The starting design is a 68-residue minibinder that rests its first and third helices and its C-terminal tail against ribosomal-protein-S18p-alanine acetyltransferase from Hyphomicrobiales. Every structure here is predicted, and every verdict on binding comes from scoring those models, not from measurement.

Target: MIFDRLWRPPSDAHVIPLRPDHARAMAALHAEAFARPWSAADLEAMTIDPMIVGDGLFLGRDRQPSGFALSRAVLDEAEILTVVIARRHHGKGFGKTLLAAHLGRVMARGVTDIFLEVEEGNRPAIALYEAFDFLHTGRRESYYVKTDGRRVAAQLMRRSSS

Starting design: NEEQVRLLKDYVALLKKLGFNDFADQLAALLKRLADPSEDQEAVKSEIKNVFAEFYVVKYGPGIASRI

Co-folded model of the target and the binder:
């Protein structure tokens, strides 16, 4: 039998809507990425909130996400609340895969304007959003407090469909 | 668009069921104004968006802003 050579899990990525049973994995991903992470209870509530579009990045046959995005869509406007990729999976284009699918679902709601706030100096995230035609629109000074006590500004970015 | 308004009306009903009555009443009043063609439609939509931003801080805490 040669199934060892032919039979290995695919490593492909795919994006599907988040469900409440993903909330604990989402909380772990968020805690890895942020000093003040959101709770699993709040993330669970967000997966069933009708105004929130939530998408998970899944690798191979994994039943829990390795990344996720959440946006609040109200009328023709949406805010990206968070985008997270597991740290061990950075630099592999998964942020682009997730965001492409997520923005498609957000715009399918009739959204024409999408905005976000991102930590100044988070060059990979800023570059990702620039690749999706987000433009700098403002700045908030001393917005984020890092664990070492430094304060960093937030960049405000917006994408408009015109 | 009509689907976006319908979602907001459904959300009002959900908020009342969950006990967020003050926010539900506020949103319902804004939806009534949005349906009135004599109102400044863009100003009413802006008020709705701001009310949602404030509500999400109440519901999820002050850290709900974008975290990227």
């Amino acid at each position: 039998m040669i199934f060892d050579r032919l039979w290995r899990p695919p490593s492909d990525a795919h994006v599907i809507p988040l469900r409440p049973d993903h909330a604990r994995a989402m909380a772990a991903l968020h805690a890895e990425a942020f000093a003040r992470p959101w709770s699993a209870a709040d993330l669970e509530a967000m997966t069933i909130d009708p105004m929130i579009v939530g998408d998970g990045l899944f690798l191979g046959r994994d039943r829990q996400p390795s990344g996720f995005a959440l946006s609040r869509a109200v009328l023709d406007e949406a805010e990206i609340l968070t985008v997270v990729i597991a740290r061990r999976h950075h630099g592999k284009g998964f942020g682009k895969t997730l965001l492409a699918a997520h923005l498609g679902r957000v715009m399918a709601r009739g959204v024409t304007d999408i905005f976000l706030e991102v930590e100044e100096g988070n060059r990979p995230a800023i570059a990702l959003y620039e690749a999706f035609d987000f433009l700098h629109t403002g700045r908030r000074e001393s917005y984020y407090v890092k664990t070492d006590g430094r304060r960093v500004a937030a960049q405000l970015m917006r994408r408009s469909s015109s | 668009n009509e689907e976006q308004v319908r979602l907001l009306k459904d959300y009002v009903a959900l908020l009342k069921k969950l006990g967020f009555n003050d926010f539900a009443d506020q949103l319902a009043a804004l939806l009534k104004r949005l349906a009135d063609p004599s109102e400044d439609q863009e100003a009413v939509k802006s008020e709705i968006k701001n009310v949602f931003a404030e509500f999400y801080v109440v519901k999820y805490g002050p850290g709900i802003a974008s975290r990227i």

The binder's helices cover target Asp49 to Ile52 and Arg72 to Glu77, while its tail reaches toward target Phe34, Trp38 and Tyr129.

The first variant changes isoleucine 68 to glutamine. The isoleucine touches target Ala125 and Tyr129, and its backbone hydrogen-bonds to Asn122. Predicted affinity is about level, so the start is kept. Gln68 instead meets target Thr82 and pairs backbones with Glu119, apparently an even trade.

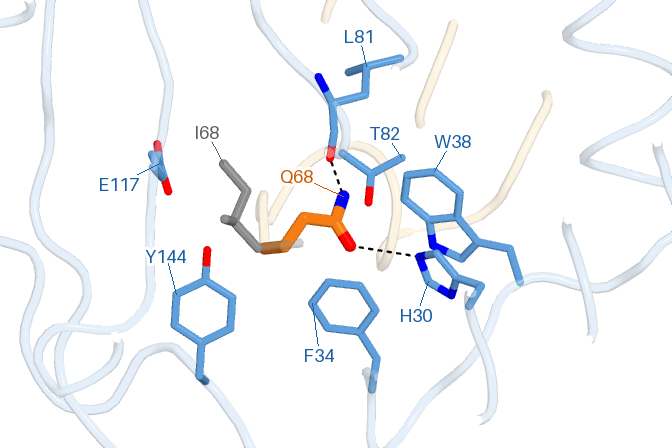
Isoleucine 68 (gray) to glutamine (orange), with the old binder laid onto the new pose and target residues, including Leu81 and Thr82, in blue. Here and below, any dashes link polar atoms that lie close in one sampled model; the text follows the consensus of the predictions, so the two can differ.

Next, tyrosine 60 to methionine joins isoleucine 64 to leucine. Tyr60 contacts target Asp42 and Met46 and hydrogen-bonds to Asp49; Ile64 lies against target Trp38. Predicted affinity falls sharply. No reliable pose emerges, and neither substitution can be blamed separately.

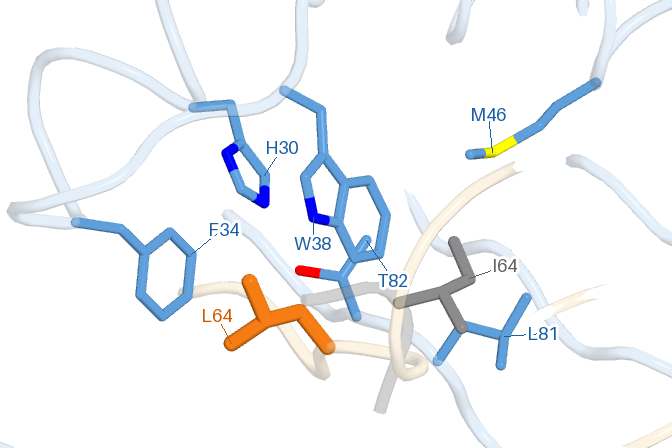
Isoleucine 64 to leucine, overlaid on the earlier pose near target Trp38 and Leu81.

Glutamine 4 to valine comes with isoleucine 48 to threonine. Both original residues touch target Leu75, and Gln4 hydrogen-bonds to the target backbone at Leu75, Arg109 and Gly110. This variant is far less likely to bind, by the model. Its placement is uncertain, but valine's side chain cannot form those bonds, and threonine offers less hydrophobic surface.

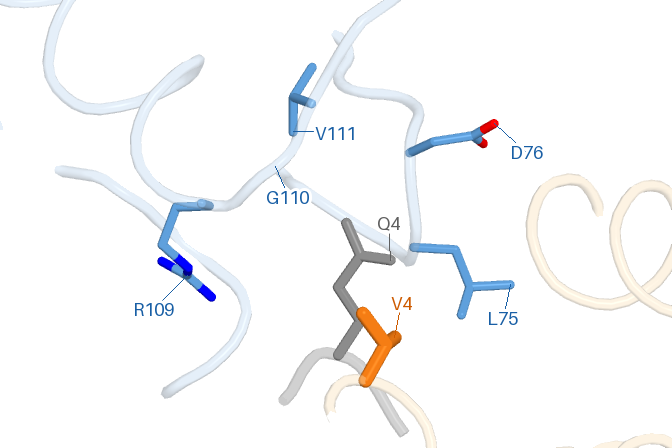
Glutamine 4 to valine, overlaid on the earlier pose near target Leu75, Arg109 and Gly110.

Tyrosine 11 to phenylalanine alters a ring that lies along target Asp49, Pro50 and Met51 and hydrogen-bonds to Asp49. The score hardly moves, and tyrosine stays. Phenylalanine keeps the packing without the bond, suggesting that the ring matters more than its hydroxyl.

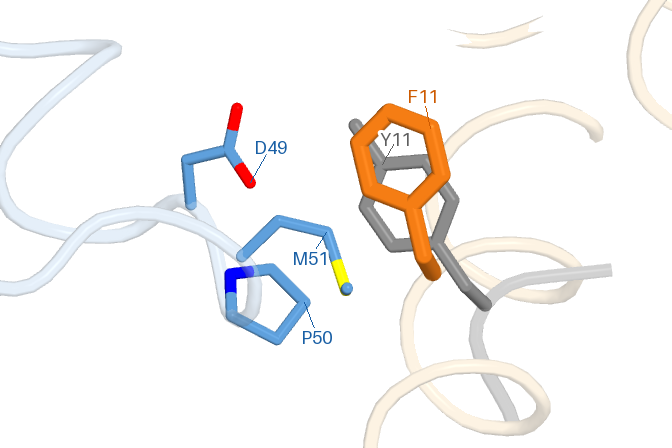
Tyrosine 11 to phenylalanine beside target Asp49, Pro50 and Met51.

Lysine 45 to threonine and arginine 67 to lysine replace residues touching target Leu75 and Phe34, respectively. The result is a predicted loss. Thr45 keeps its contact, and Lys67 adds target His30, Trp38 and backbone hydrogen bonds. Binder Tyr11, however, parts from target Asp49, which may offset those additions.

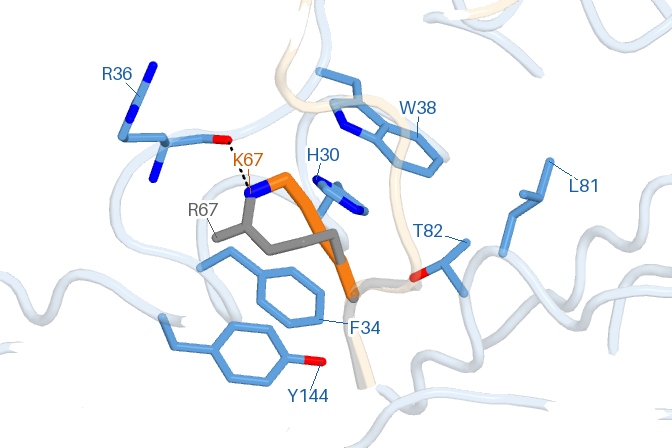
Arginine 67 to lysine among target His30, Phe34 and Trp38.

Another variant combines tyrosine 60 to valine with arginine 67 to tryptophan. The tyrosine meets target Asp42, Met46 and Asp49, the arginine target Phe34. It is inferior by the score. The model settles on no clear arrangement, so contacts cannot explain the decline.

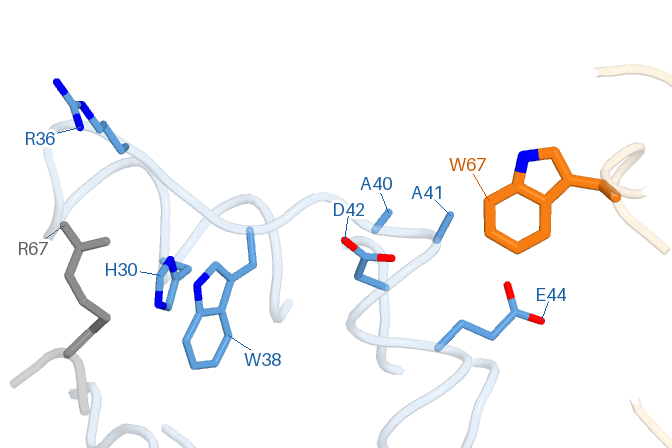
Arginine 67 to tryptophan, overlaid on the earlier pose near target His30, Arg36 and Trp38.

Glutamine 4 to arginine and isoleucine 68 to phenylalanine change the residue bonded to the target backbone around Gly110 and the one against target Ala125 and Tyr129. A large predicted loss follows, with no dependable pose. Either bulkier side chain might fit poorly.

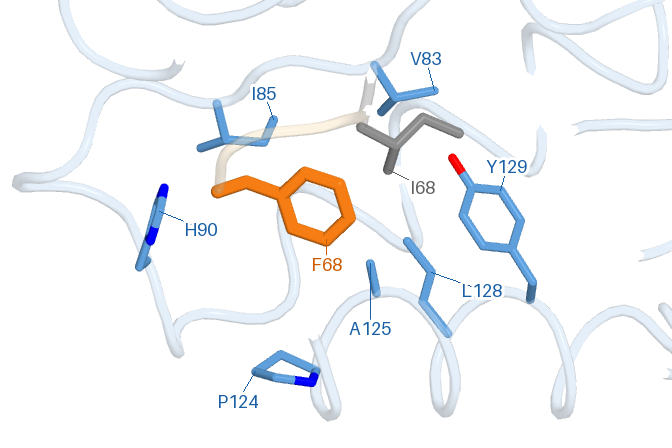
Isoleucine 68 to phenylalanine, overlaid on the earlier pose near target Ala125 and Tyr129.

Arginine 67 to phenylalanine and isoleucine 68 to leucine alter the tail where it touches target Phe34, Ala125 and Tyr129. The variant is expected to be a weaker binder. Phe67 moves to target Val83, Ala125 and Leu128, the Leu68 backbone bonds to target His90, and Ser66 loses its bond to target Tyr144. The more hydrophobic tip seems to draw the tail into a less favorable position.

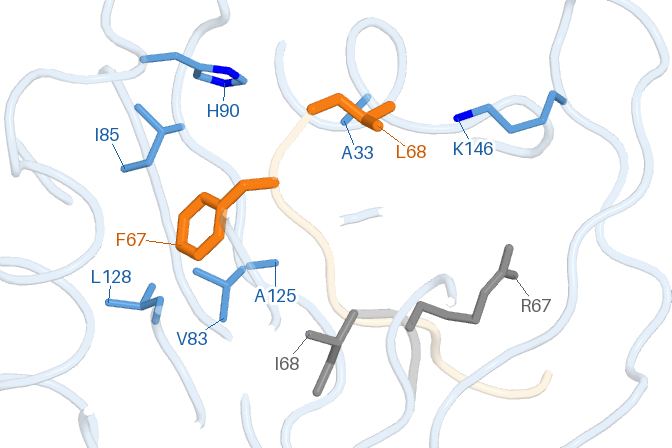
Arginine 67 to phenylalanine and isoleucine 68 to leucine near target Val83, His90 and Leu128, with the old binder laid onto the new pose.

Phenylalanine 52 to valine accompanies isoleucine 68 to glutamine. Phe52 sits on target Met51 and Val74, Ile68 on target Ala125 and Tyr129. Predicted affinity rises greatly, making this the best design so far. Val52 retains only target Val74, while Gln68 touches target Thr82 and Val118 and hydrogen-bonds to Tyr129. Elsewhere, binder Tyr11 loses its hydrogen bond to target Asp49. Since Gln68 alone changed little, the smaller valine probably helps, perhaps by seating the helix so that the glutamine can contribute.

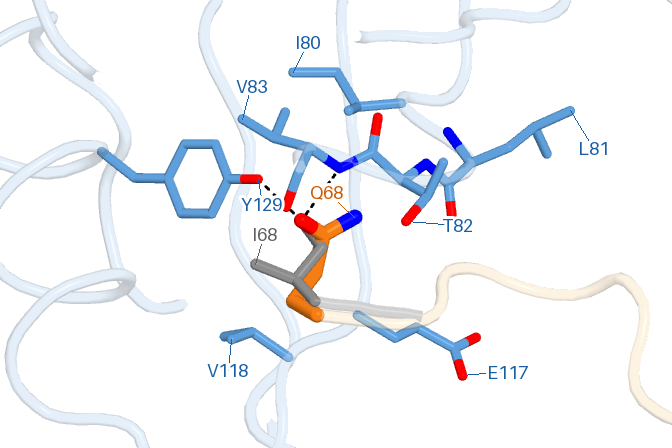
Isoleucine 68 to glutamine among target Thr82, Val118 and Tyr129.

On this background, leucine 14 to asparagine replaces a residue that only grazes target Ile48, Asp49 and Pro50. Predicted affinity falls. Asn14 just brushes target Pro50, the pose shifts, and binder Lys49 leaves target Val74. Even a peripheral leucine may help position a helix.

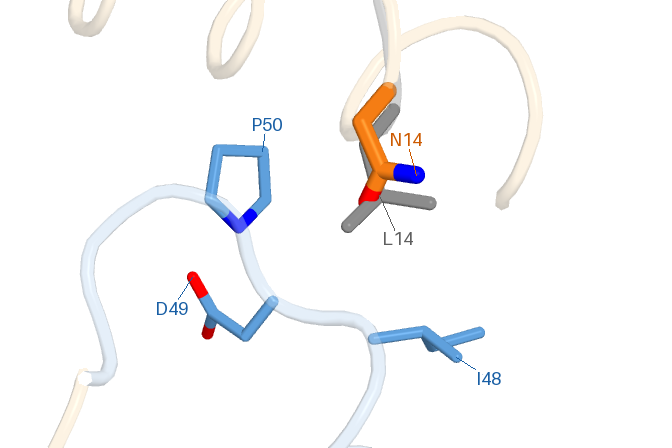
Leucine 14 to asparagine beside target Ile48, Asp49 and Pro50.

Tyrosine 11 to phenylalanine returns, with the ring still against target Asp49, Pro50 and Met51. The variant is superior by the score and is carried forward. Phe11 keeps those contacts, and binder Arg67 and Gln68 gain target His30 and Leu81, respectively. With its hydrogen bond already gone, the hydroxyl may have been costly to shield from water, which would explain why removing it helps only now.

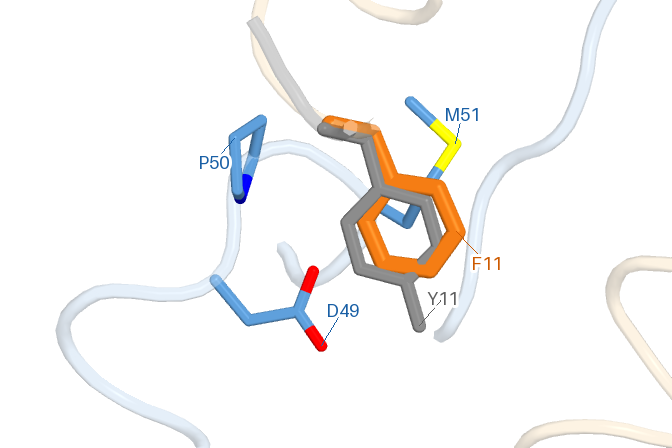
Tyrosine 11 to phenylalanine against target Asp49, Pro50 and Met51.

Leucine 8 to phenylalanine is paired with leucine 14 to isoleucine. Leu8 contacts target Met51 and Leu75, while Leu14 skims target Ile48 to Pro50. By the model, binding becomes less likely. Phe8 adds target Val74 and Ile14 settles on target Pro50, but Gln4 loses its bond to target Gly110. The extra packing may nudge the first helix out of place.

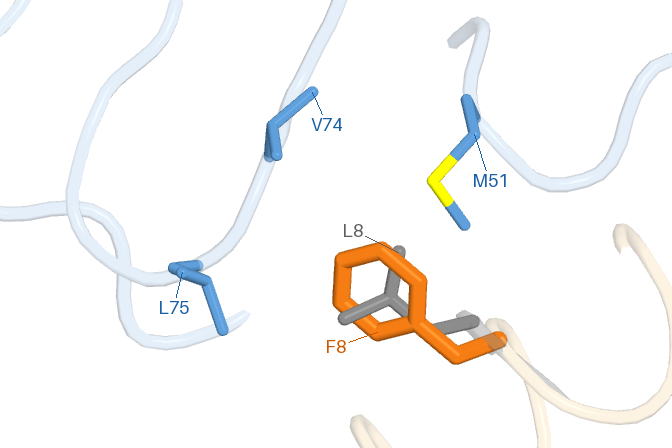
Leucine 8 to phenylalanine among target Met51, Val74 and Leu75.

Next come lysine 49 to arginine and glutamine 68 to histidine. Lys49 forms salt bridges with target Asp76 and Glu77; Gln68 hydrogen-bonds to target Tyr129 and the backbone of Ile80 and Glu117. There is no clear predicted gain or loss, and neither is adopted. The replacements preserve those bridges and bonds, probably because they offer similar charge and bonding groups.

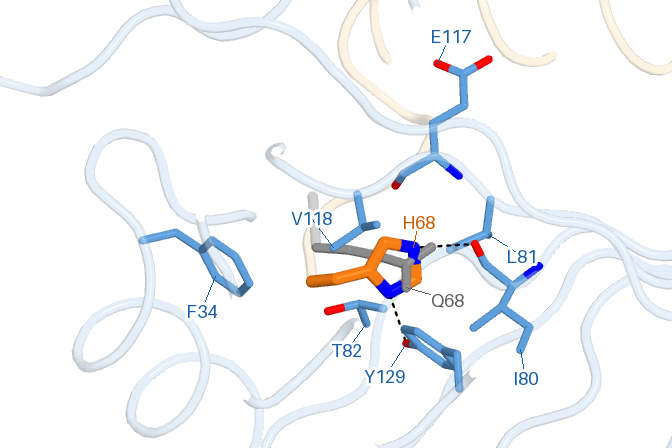
Glutamine 68 to histidine among target Ile80, Glu117 and Tyr129.

Tyrosine 56 to glutamate is tried with serine 66 to tyrosine. Tyr56 hydrogen-bonds to target Asp49 and leans on Ile52 and Arg72; Ser66 touches target Tyr143 and Tyr144. A weaker binder is expected. Glu56 forms a salt bridge with target Arg72 but brings negative charge near Asp49, and Tyr66 keeps only target Tyr143. Repulsion, a disturbed tail or both could be responsible.

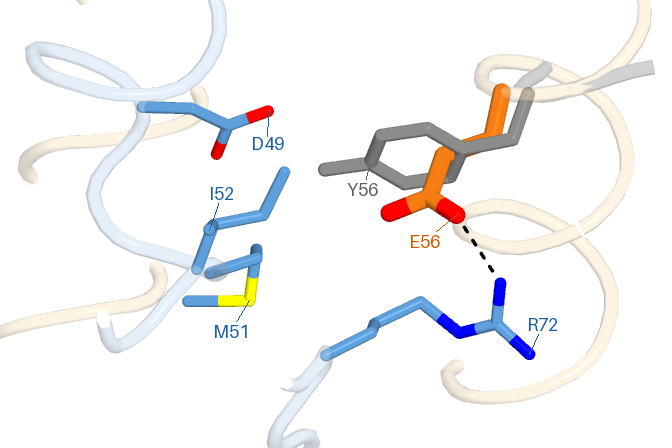
Tyrosine 56 to glutamate near target Asp49, Ile52 and Arg72.

Phenylalanine 55 to tryptophan comes with alanine 65 to glycine. Phe55 has no consistent target contact, and Ala65 only brushes the target around Leu81 and Tyr143. The pair brings a predicted gain and becomes the best design so far. Trp55 grazes target Asp49 and Gly65 remains marginal, while binder Leu14 gains target Asp49 and Ile64 gains target Leu81. The benefit may be indirect and cannot be assigned to either substitution.

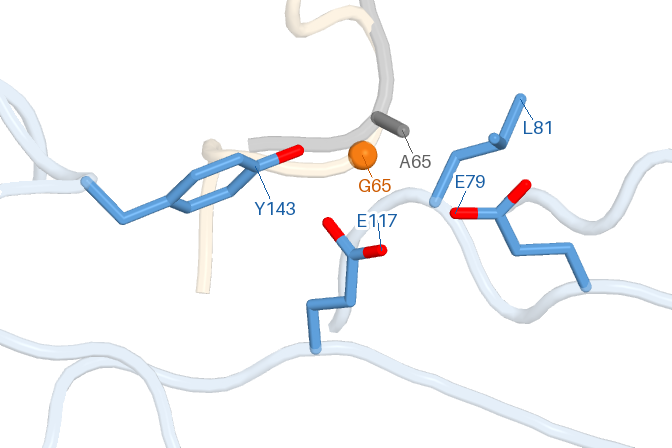
Alanine 65 to glycine near target Glu79, Leu81 and Glu117.

Tyrosine 56 to glutamate now accompanies arginine 67 to glutamine. Tyr56 meets target Asp49, Ile52 and Arg72; Arg67 lies against target His30, Phe34 and Trp38 and bonds to the backbone of Arg36. Predicted affinity falls steeply. Without a trustworthy pose, charge repulsion and lost tail contacts are only possible causes.

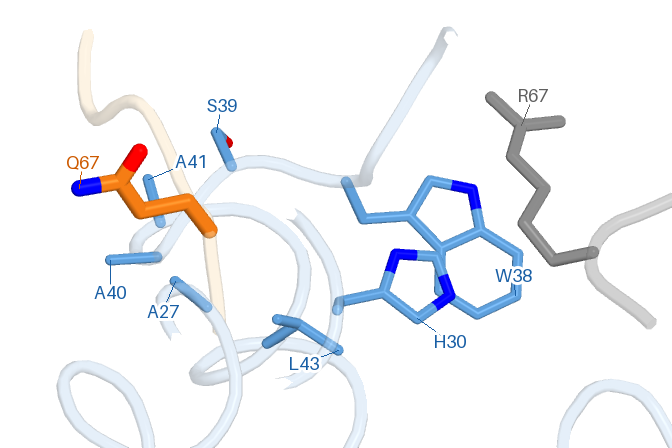
Arginine 67 to glutamine, overlaid on the earlier pose near target His30 and Trp38.

The best design overall carries Phe11, Val52, Trp55, Gly65 and Gln68, and is expected to be a far stronger binder than the start, with a confidently modelled interface.

Final design: NEEQVRLLKDFVALLKKLGFNDFADQLAALLKRLADPSEDQEAVKSEIKNVVAEWYVVKYGPGIGSRQ

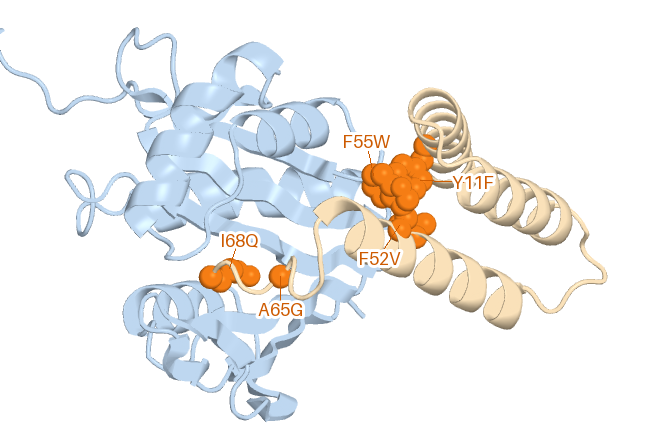
The final complex, with the target pale blue, the binder pale orange and side chains that differ from the start as orange spheres.

For this target, the predictions favor hydrophobic side chains over its Pro50, Met51, Val74 and Leu75: binder Leu8, Phe11, Ile48 and a compact Val52, with Leu14 at the edge. Polar contacts frame that patch. Gln4 bonds to the target backbone, lysine or arginine at 49 pairs with target Asp76 and Glu77, and Tyr56 bonds to target Asp49. Nearby, Tyr60 covers target Asp42 and Met46.

In the tail, the models favor Ile64 against target Trp38, a small Ser66, Arg67 against the target's aromatic cluster, and glutamine or histidine at 68 to hydrogen-bond with target Tyr129. Trp55 and Gly65 are favored as a pair. The predictions argue against asparagine at 14 and, on the evidence of paired substitutions only, against replacing Gln4 or Tyr60, placing an acid at 56, or adding large aromatics at 8, 66 or 67.